Scientist: The target is a bacterial methylated-DNA-[protein]-cysteine S-methyltransferase DNA binding domain-containing protein: MATLDDRPRGSQRKVYQDILLVVAQIPRGQVATYGQIAWIVGAATPRMVGYALAGLPENTDIPWQRVINSQGGLSPRGDPLAVDVQRRRLEAEGVQFGPEGRVDLDRFGWEGPDPGWLDEHGFVLAPWRRRRG

The starting binder is this nanobody: QVQLQESGGGLVQAGGSLRLSCAASGSNFDDYAFDWDRQAPGKQRELVATISVGGNTLYADSVKGRFTISRDNAKNTVYLQMNSLKPEDTAVYYCNAEWYYEWGPDIEYWGQGTQVTVSS

This is the structural model for those sequences.
Amino acid sequence: MATLDDRPRGSQRKVYQDILLVVAQIPRGQVATYGQIAWIVGAATPRMVGYALAGLPENTDIPWQRVINSQGGLSPRGDPLAVDVQRRRLEAEGVQFGPEGRVDLDRFGWEGPDPGWLDEHGFVLAPWRRRRG
Amino acid sequence: QVQLQESGGGLVQAGGSLRLSCAASGSNFDDYAFDWDRQAPGKQRELVATISVGGNTLYADSVKGRFTISRDNAKNTVYLQMNSLKPEDTAVYYCNAEWYYEWGPDIEYWGQGTQVTVSS
């Protein structure tokens, strides 16, 4: 997997900050996918969400553990040991993993932030679709 | 699923321009974000430019102001207009599609790449 070559600056810094603002809204016991976060921010892609979370310091208050992949699985997007930490934190929040190590997105998936909050921050109001197909 | 085919690479003098194309086949083009990455010999692959589902763009600092990514949803094609090319832009350029929704692949879709060589 390719990584961003340069650190966030100017407009890229704004996008990464927006990603973290949205991630901070995910309630305890719920999960969001990288694509959902990217959709809400509008200027982001799923890769950028992953990069923003991977760049967080170890003692962060941002609930990065609540962001999982599109199939409900945990992705070792940096530190492979983070997968174990992520699972333990989610389980402590009441999130359940199935036999293949995947979270049931229909059950634990976040519905997104309040529309008023989205409007206040200039984020995308159009509903994100959980599944296309 | 989506299949990607890059084209438009070649040999160009420093200061010149090239336009790369990434033709996508398959369904749901409008639901993907697209990236251009590049990989120079002996270096790791790096992100060059990205365009979101909504058309928002971001660029690596090394190419900002010189490169422009765009998408034509009617033609299922992504472009990278490269102006003021430098020898350090020499690389294989790859197109990549990112799925936003649930039940997508764990692996992004990649093309085979197109060589860009910028001579002094």

How does it sit?

Colleague: Structures and outcomes here are computed, not measured, with each change judged by how a model rates the interface. Numbering runs sequentially along each chain, without an antibody scheme. The binder's Asp35, Asp37 and Glu108 form salt bridges with target Arg47. CDR2 lies against the target's Gln12, Val15 and Met48, while CDR3 reaches from target Trp39 and Pro46 to the loop around Trp128.

Scientist: What about phenylalanine in place of Trp99, a CDR3 residue that grazes target Pro46 and Arg132?

Colleague: Predicted affinity is essentially unchanged, so the starting design remains the incumbent, our running best. The pose shifts and Phe99 makes no lasting contact, suggesting the larger ring adds little.

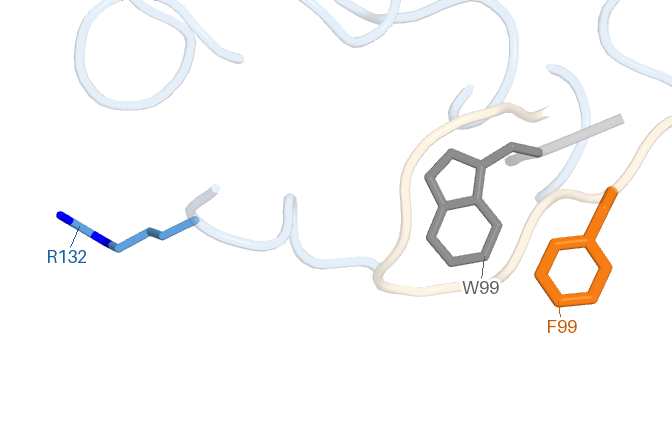
Phenylalanine in place of Trp99 near target Arg132, with the old side chain gray, the new one orange and target residues blue. These views use one predicted model apiece and draw its polar contacts as dashes; the text follows the consensus of the predictions, so the two can differ.

Scientist: And asparagine in place of Ser52, in CDR2? The serine only brushes target Gly42, Ala44 and Thr45.

Colleague: That variant is predicted to bind more tightly and becomes the incumbent. Asn52 hydrogen-bonds to the backbone of target Gly42, probably helped by its longer reach. The pose also moves, bringing binder Tyr100 against target Trp128.

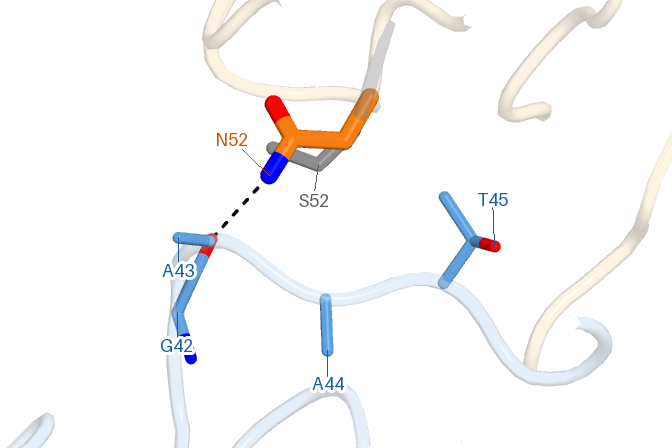
Asparagine in place of Ser52, beside target Gly42, Ala43, Ala44 and Thr45.

Scientist: Take isoleucine in place of Asn56, threonine in place of Glu98 and proline in place of Glu108. Asn56 skims target Gly42 and Ala43, and Glu108 now skims Arg77. Glu98 hydrogen-bonds to target Thr45 and the Arg47 backbone, and lies against Pro46.

Colleague: Together they score far below the incumbent, with no reliable pose. Losing Glu98's hydrogen bonds is a plausible cause, but the substitutions can't be separated.

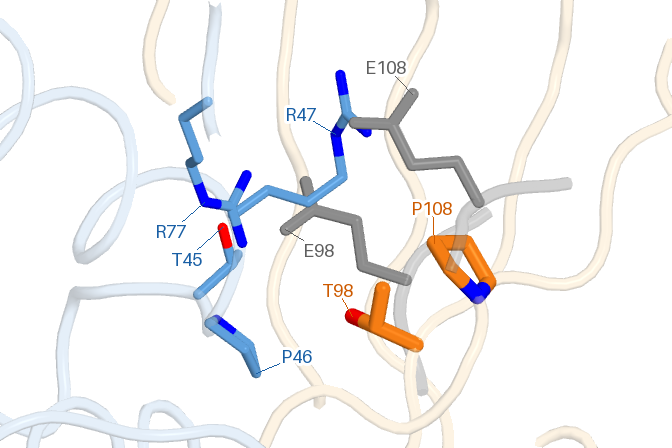
Threonine in place of Glu98 and proline in place of Glu108, with target Thr45, Pro46, Arg47 and Arg77.

Scientist: What does methionine in place of Glu98 do alone, at that same Thr45-to-Arg47 stretch of the target?

Colleague: Predicted affinity falls steeply, and the model cannot place the binder with confidence. Methionine has similar length but no carboxylate, so this site probably needs a good hydrogen-bond acceptor.

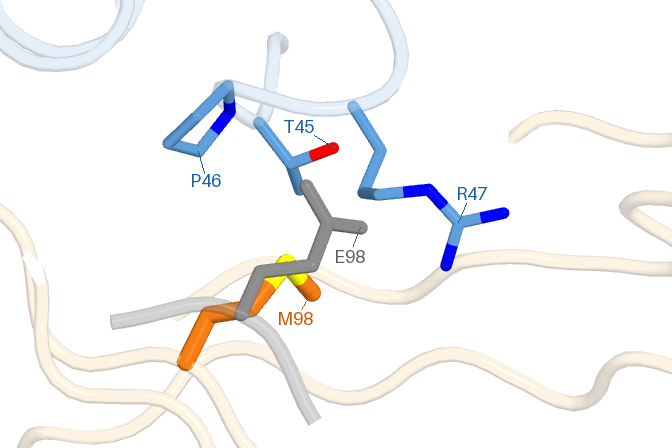
Methionine in place of Glu98, by target Thr45, Pro46 and Arg47.

Scientist: How about leucine in place of Tyr32, with phenylalanine in place of Tyr100? Tyr32, in CDR1, has no stable target contact. Tyr100 nestles among target Gly35, Ala38, Trp39, Pro46 and Trp128, and hydrogen-bonds to the Ala44 backbone.

Colleague: The pair is computed to be highly unfavorable, leaving the pose uncertain. Phenylalanine lacks the hydroxyl for that bond, though Tyr32 might also support the binder's loops.

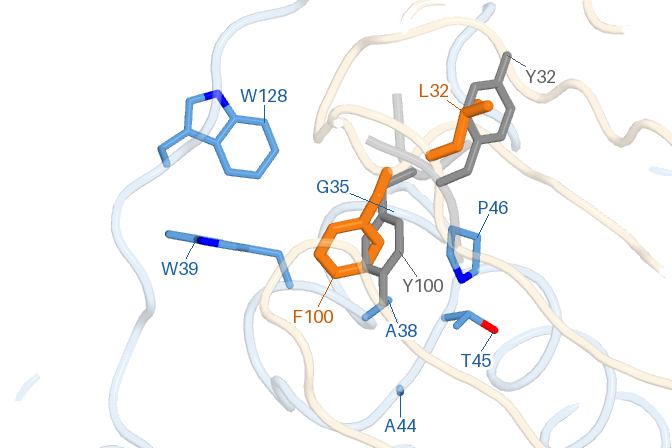
Phenylalanine in place of Tyr100 and leucine in place of Tyr32, with target residues including Trp39, Ala44 and Pro46.

Scientist: Suppose we combine methionine in place of Glu98 with phenylalanine in place of Tyr100, the residues bonded to the target's Ala44-to-Arg47 stretch.

Colleague: This is predicted to bind far more weakly, with no dependable pose. Met98 does that alone, so we learn little about Phe100.

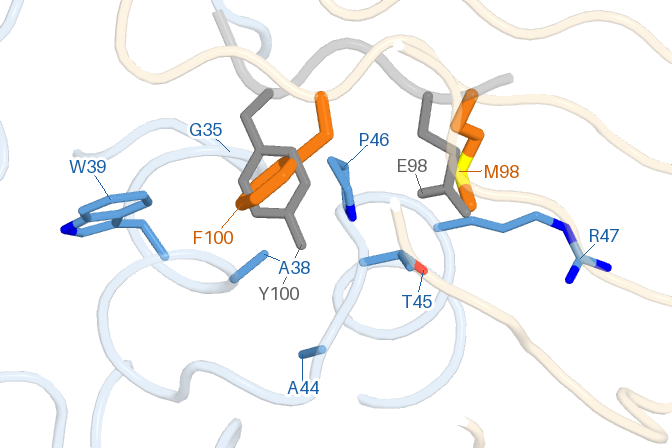
Phenylalanine in place of Tyr100 and methionine in place of Glu98, with target residues including Ala44, Thr45 and Arg47.

Scientist: Consider aspartate in place of Tyr101, tyrosine in place of Trp103 and serine in place of Ile107. Tyr101 rests on target Trp128 and Arg131, and Trp103 on Tyr34, Pro46 and Arg47. Both bond through their backbones to target Ser70, while Ile107 makes no regular contact.

Colleague: The variant scores below the incumbent. In a shifted pose, Asp101 hydrogen-bonds to target Thr33 and Gly35, and Tyr103 extends to Gly50 and Tyr51. Ser107 remains unengaged. Positions 101 and 103 both lose their Ser70 bonds, which may outweigh the gains.

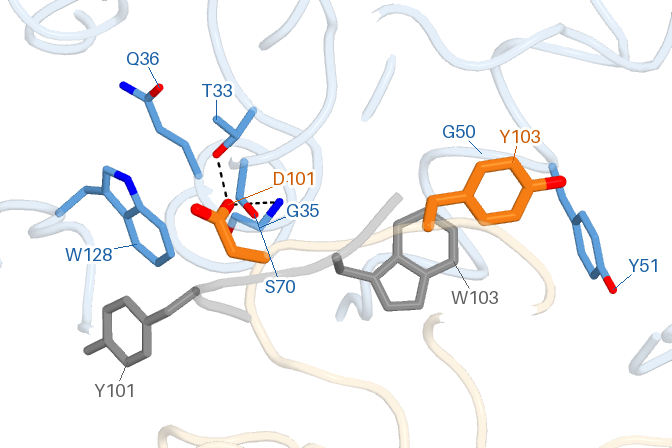
Aspartate in place of Tyr101 and tyrosine in place of Trp103, with target residues including Thr33, Tyr51 and Ser70.

Scientist: And tyrosine in place of Asn96, at the base of CDR3, in light contact with target Arg47?

Colleague: It is predicted to destabilize the complex greatly, and no convincing pose emerges. A bulky ring may crowd the space where Arg47 meets the binder's acidic residues.

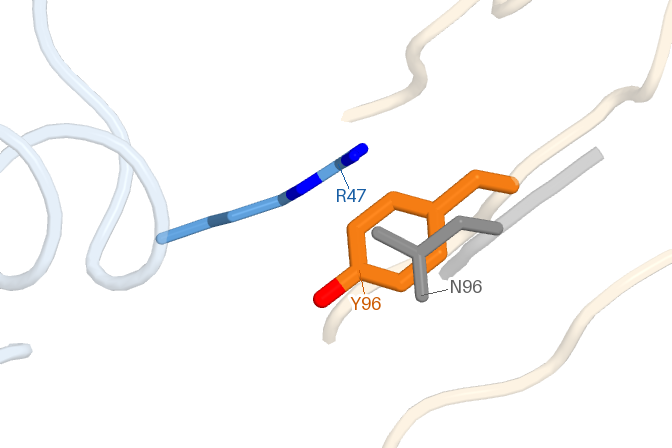
Tyrosine in place of Asn96, near target Arg47.

Scientist: What of proline in place of Leu58, tyrosine in place of Asp106 and aspartate in place of Glu108? Leu58 lies against target Ser11, Gln12, Val15 and Met48, and Asp106 against Pro76 and Arg77, which Glu108 just reaches.

Colleague: Predicted affinity rises sharply, making this the incumbent. Pro58 keeps the contacts with target Gln12, Val15 and Met48. Tyr106 meets target Pro46 and bonds through its backbone to Ser70, while Asp108 has no consistent partner. The pose shifts, and the binder's framework Leu47 engages target Gln12 and Tyr51. Proline may stiffen CDR2 against that patch, but no single substitution can take the credit.

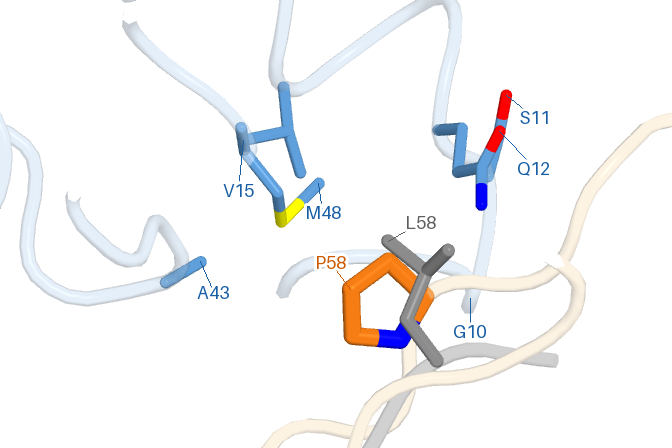
Proline in place of Leu58, with target residues including Gln12, Val15 and Met48.

Scientist: Now take glycine in place of Asn56, glutamine in place of Glu102 and tyrosine in place of Trp103. Asn56 touches target Ala43. Glu102 lies on target Gln36 and Trp39, its backbone bonded to Thr33, and Trp103 contacts Gln36, Leu105 and Gly109.

Colleague: These score far below the incumbent and yield no trustworthy pose. A looser CDR2 or the lost charge could be responsible, but the contacts don't settle it.

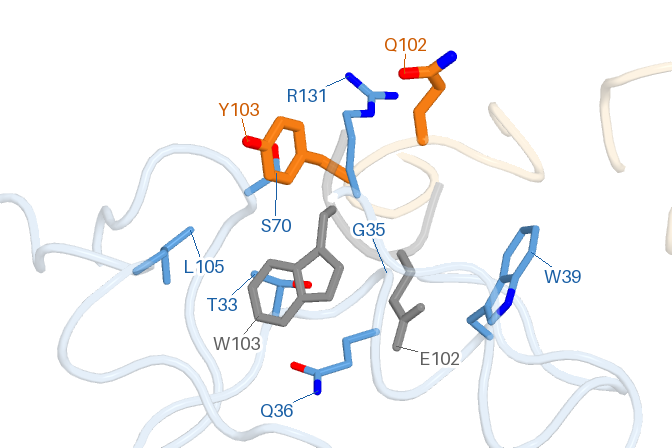
Tyrosine in place of Trp103 and glutamine in place of Glu102, laid onto the earlier pose near target Thr33, Gln36, Trp39 and Leu105.

Scientist: What about alanine in place of Asn96 and serine in place of Gly104? Asn96 now hydrogen-bonds to target Arg47, and Gly104 grazes Ser70 and Arg131.

Colleague: Predicted affinity falls a long way, and the placement is unreliable. Alanine cannot make that side-chain bond, and serine may restrict a turn in CDR3. Either could matter.

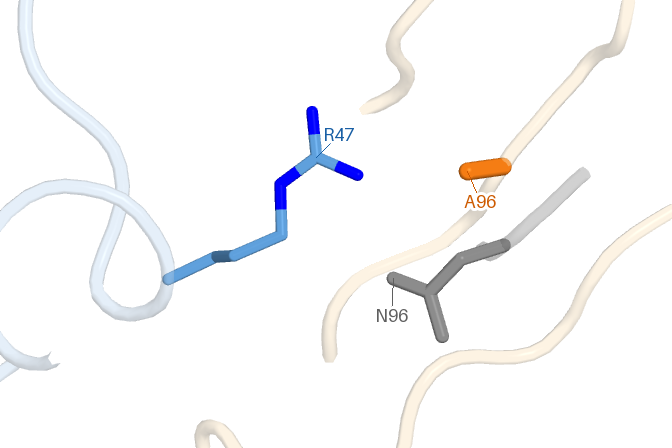
Alanine in place of Asn96, near target Arg47.

Scientist: And asparagine in place of Tyr59, whose backbone pairs with that of target Gly10 and Gln12?

Colleague: The substitution is computed to be strongly unfavorable. Asn59 loses the pairing and only skims Gln12. Since those bonds involve the backbone, the ring probably helps by holding this part of the binder in position.

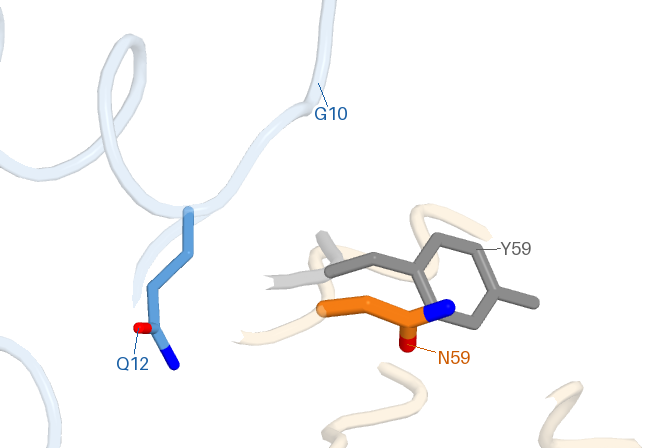
Asparagine in place of Tyr59, beside target Gly10 and Gln12.

Scientist: How about serine in place of Asn52, a reversion, with tyrosine in place of Trp103? Asn52 bonds to the backbone of target Gly42 and Ala44, and Trp103 still lies by Gln36, Leu105 and Gly109.

Colleague: The pair is predicted to stabilize the complex and becomes the incumbent. Ser52 keeps the Gly42 bond and touches target Ala43, while Tyr103 rests on target Gln71. The pose shifts, bringing binder Glu98 against target Pro46 and binder Tyr101 against Trp128. Tyr103 also appears in lower-scoring variants, and Asn52 helps earlier, so their value may depend on the surrounding residues.

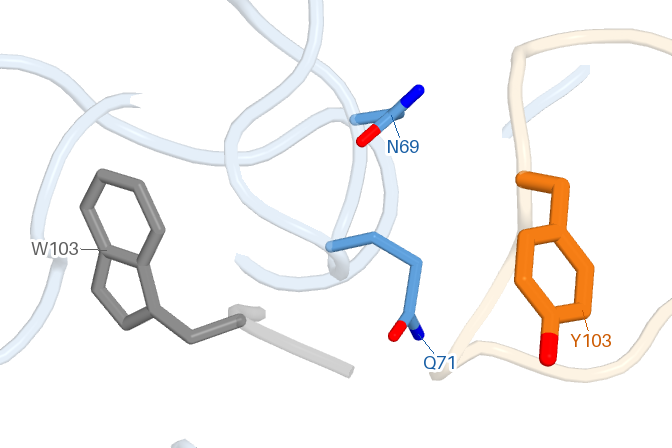
Tyrosine in place of Trp103 near target Asn69 and Gln71, with the old binder laid onto the new pose.

Scientist: Consider asparagine in place of Thr50, leucine in place of Tyr103 and tyrosine in place of Pro105. Thr50 brushes target Thr45 and Met48, Tyr103 meets Gln71, and Pro105 sits against Tyr34 and Gly50.

Colleague: That variant is predicted to bind much more weakly, without a credible pose. Replacing the compact, rigid proline could distort CDR3, though the other substitutions may contribute.

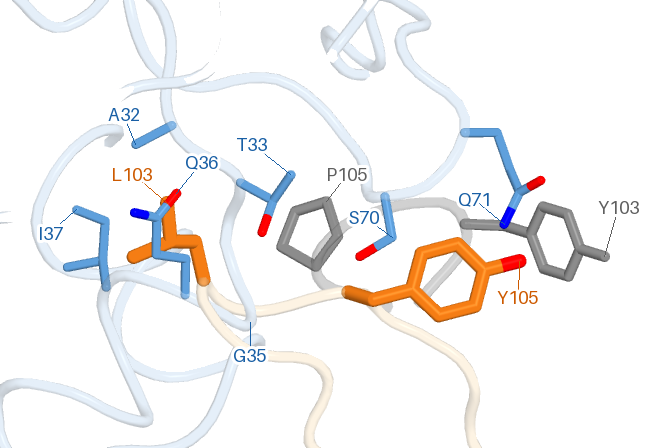
Tyrosine in place of Pro105 and leucine in place of Tyr103, laid onto the earlier pose near target Thr33, Gln36, Ser70 and Gln71.

Scientist: And phenylalanine in place of Tyr100 with threonine in place of Glu102? Tyr100 retains its pocket and its bond to target Ala44. Glu102 now hydrogen-bonds to target Ser70 and the backbone of Tyr34 and Gly35.

Colleague: They score far below the incumbent, with no well-defined pose. Phenylalanine drops the hydroxyl, and threonine is probably too short to stand in for glutamate, so polar anchors may be lost at both positions.

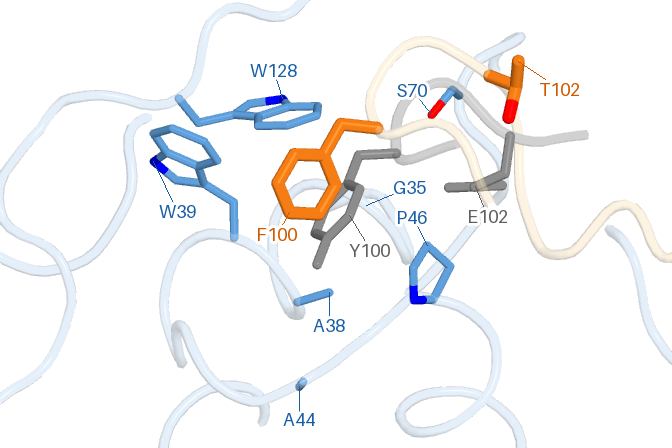
Phenylalanine in place of Tyr100 and threonine in place of Glu102, laid onto the earlier pose near target Gly35, Trp39, Ala44 and Ser70.

Scientist: Which design is best overall?

Colleague: The one carrying Pro58, Tyr103, Tyr106 and Asp108, with Ser52 restored. It is predicted to bind far more tightly than the start, with a confidently modelled interface: QVQLQESGGGLVQAGGSLRLSCAASGSNFDDYAFDWDRQAPGKQRELVATISVGGNTPYADSVKGRFTISRDNAKNTVYLQMNSLKPEDTAVYYCNAEWYYEYGPYIDYWGQGTQVTVSS

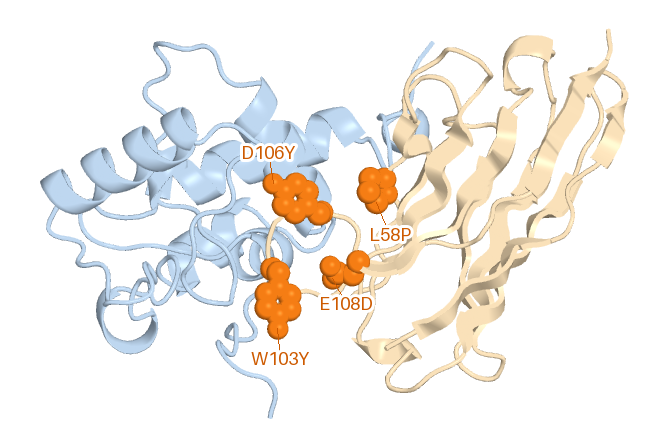
The final complex, with the target pale blue, the binder pale orange and side chains that differ from the start as orange spheres.

Scientist: So what does this target want from a binder?

Colleague: The predictions favor acidic residues around target Arg47: binder Asp35 and Asp37 for salt bridges, and Glu98 for hydrogen bonds to the Thr45-to-Arg47 stretch. In CDR3 they favor Tyr100 in the pocket by target Trp39, and Glu102 bonding near target Tyr34 and Ser70, although neither is changed alone. In CDR2 they favor a small polar residue at 52 facing target Gly42, compact Pro58 against target Val15 and Met48, and Tyr59 supporting the backbone pairing. They argue against a nonpolar replacement for Glu98, bulk at 96 and trading Tyr59's ring for a small amide.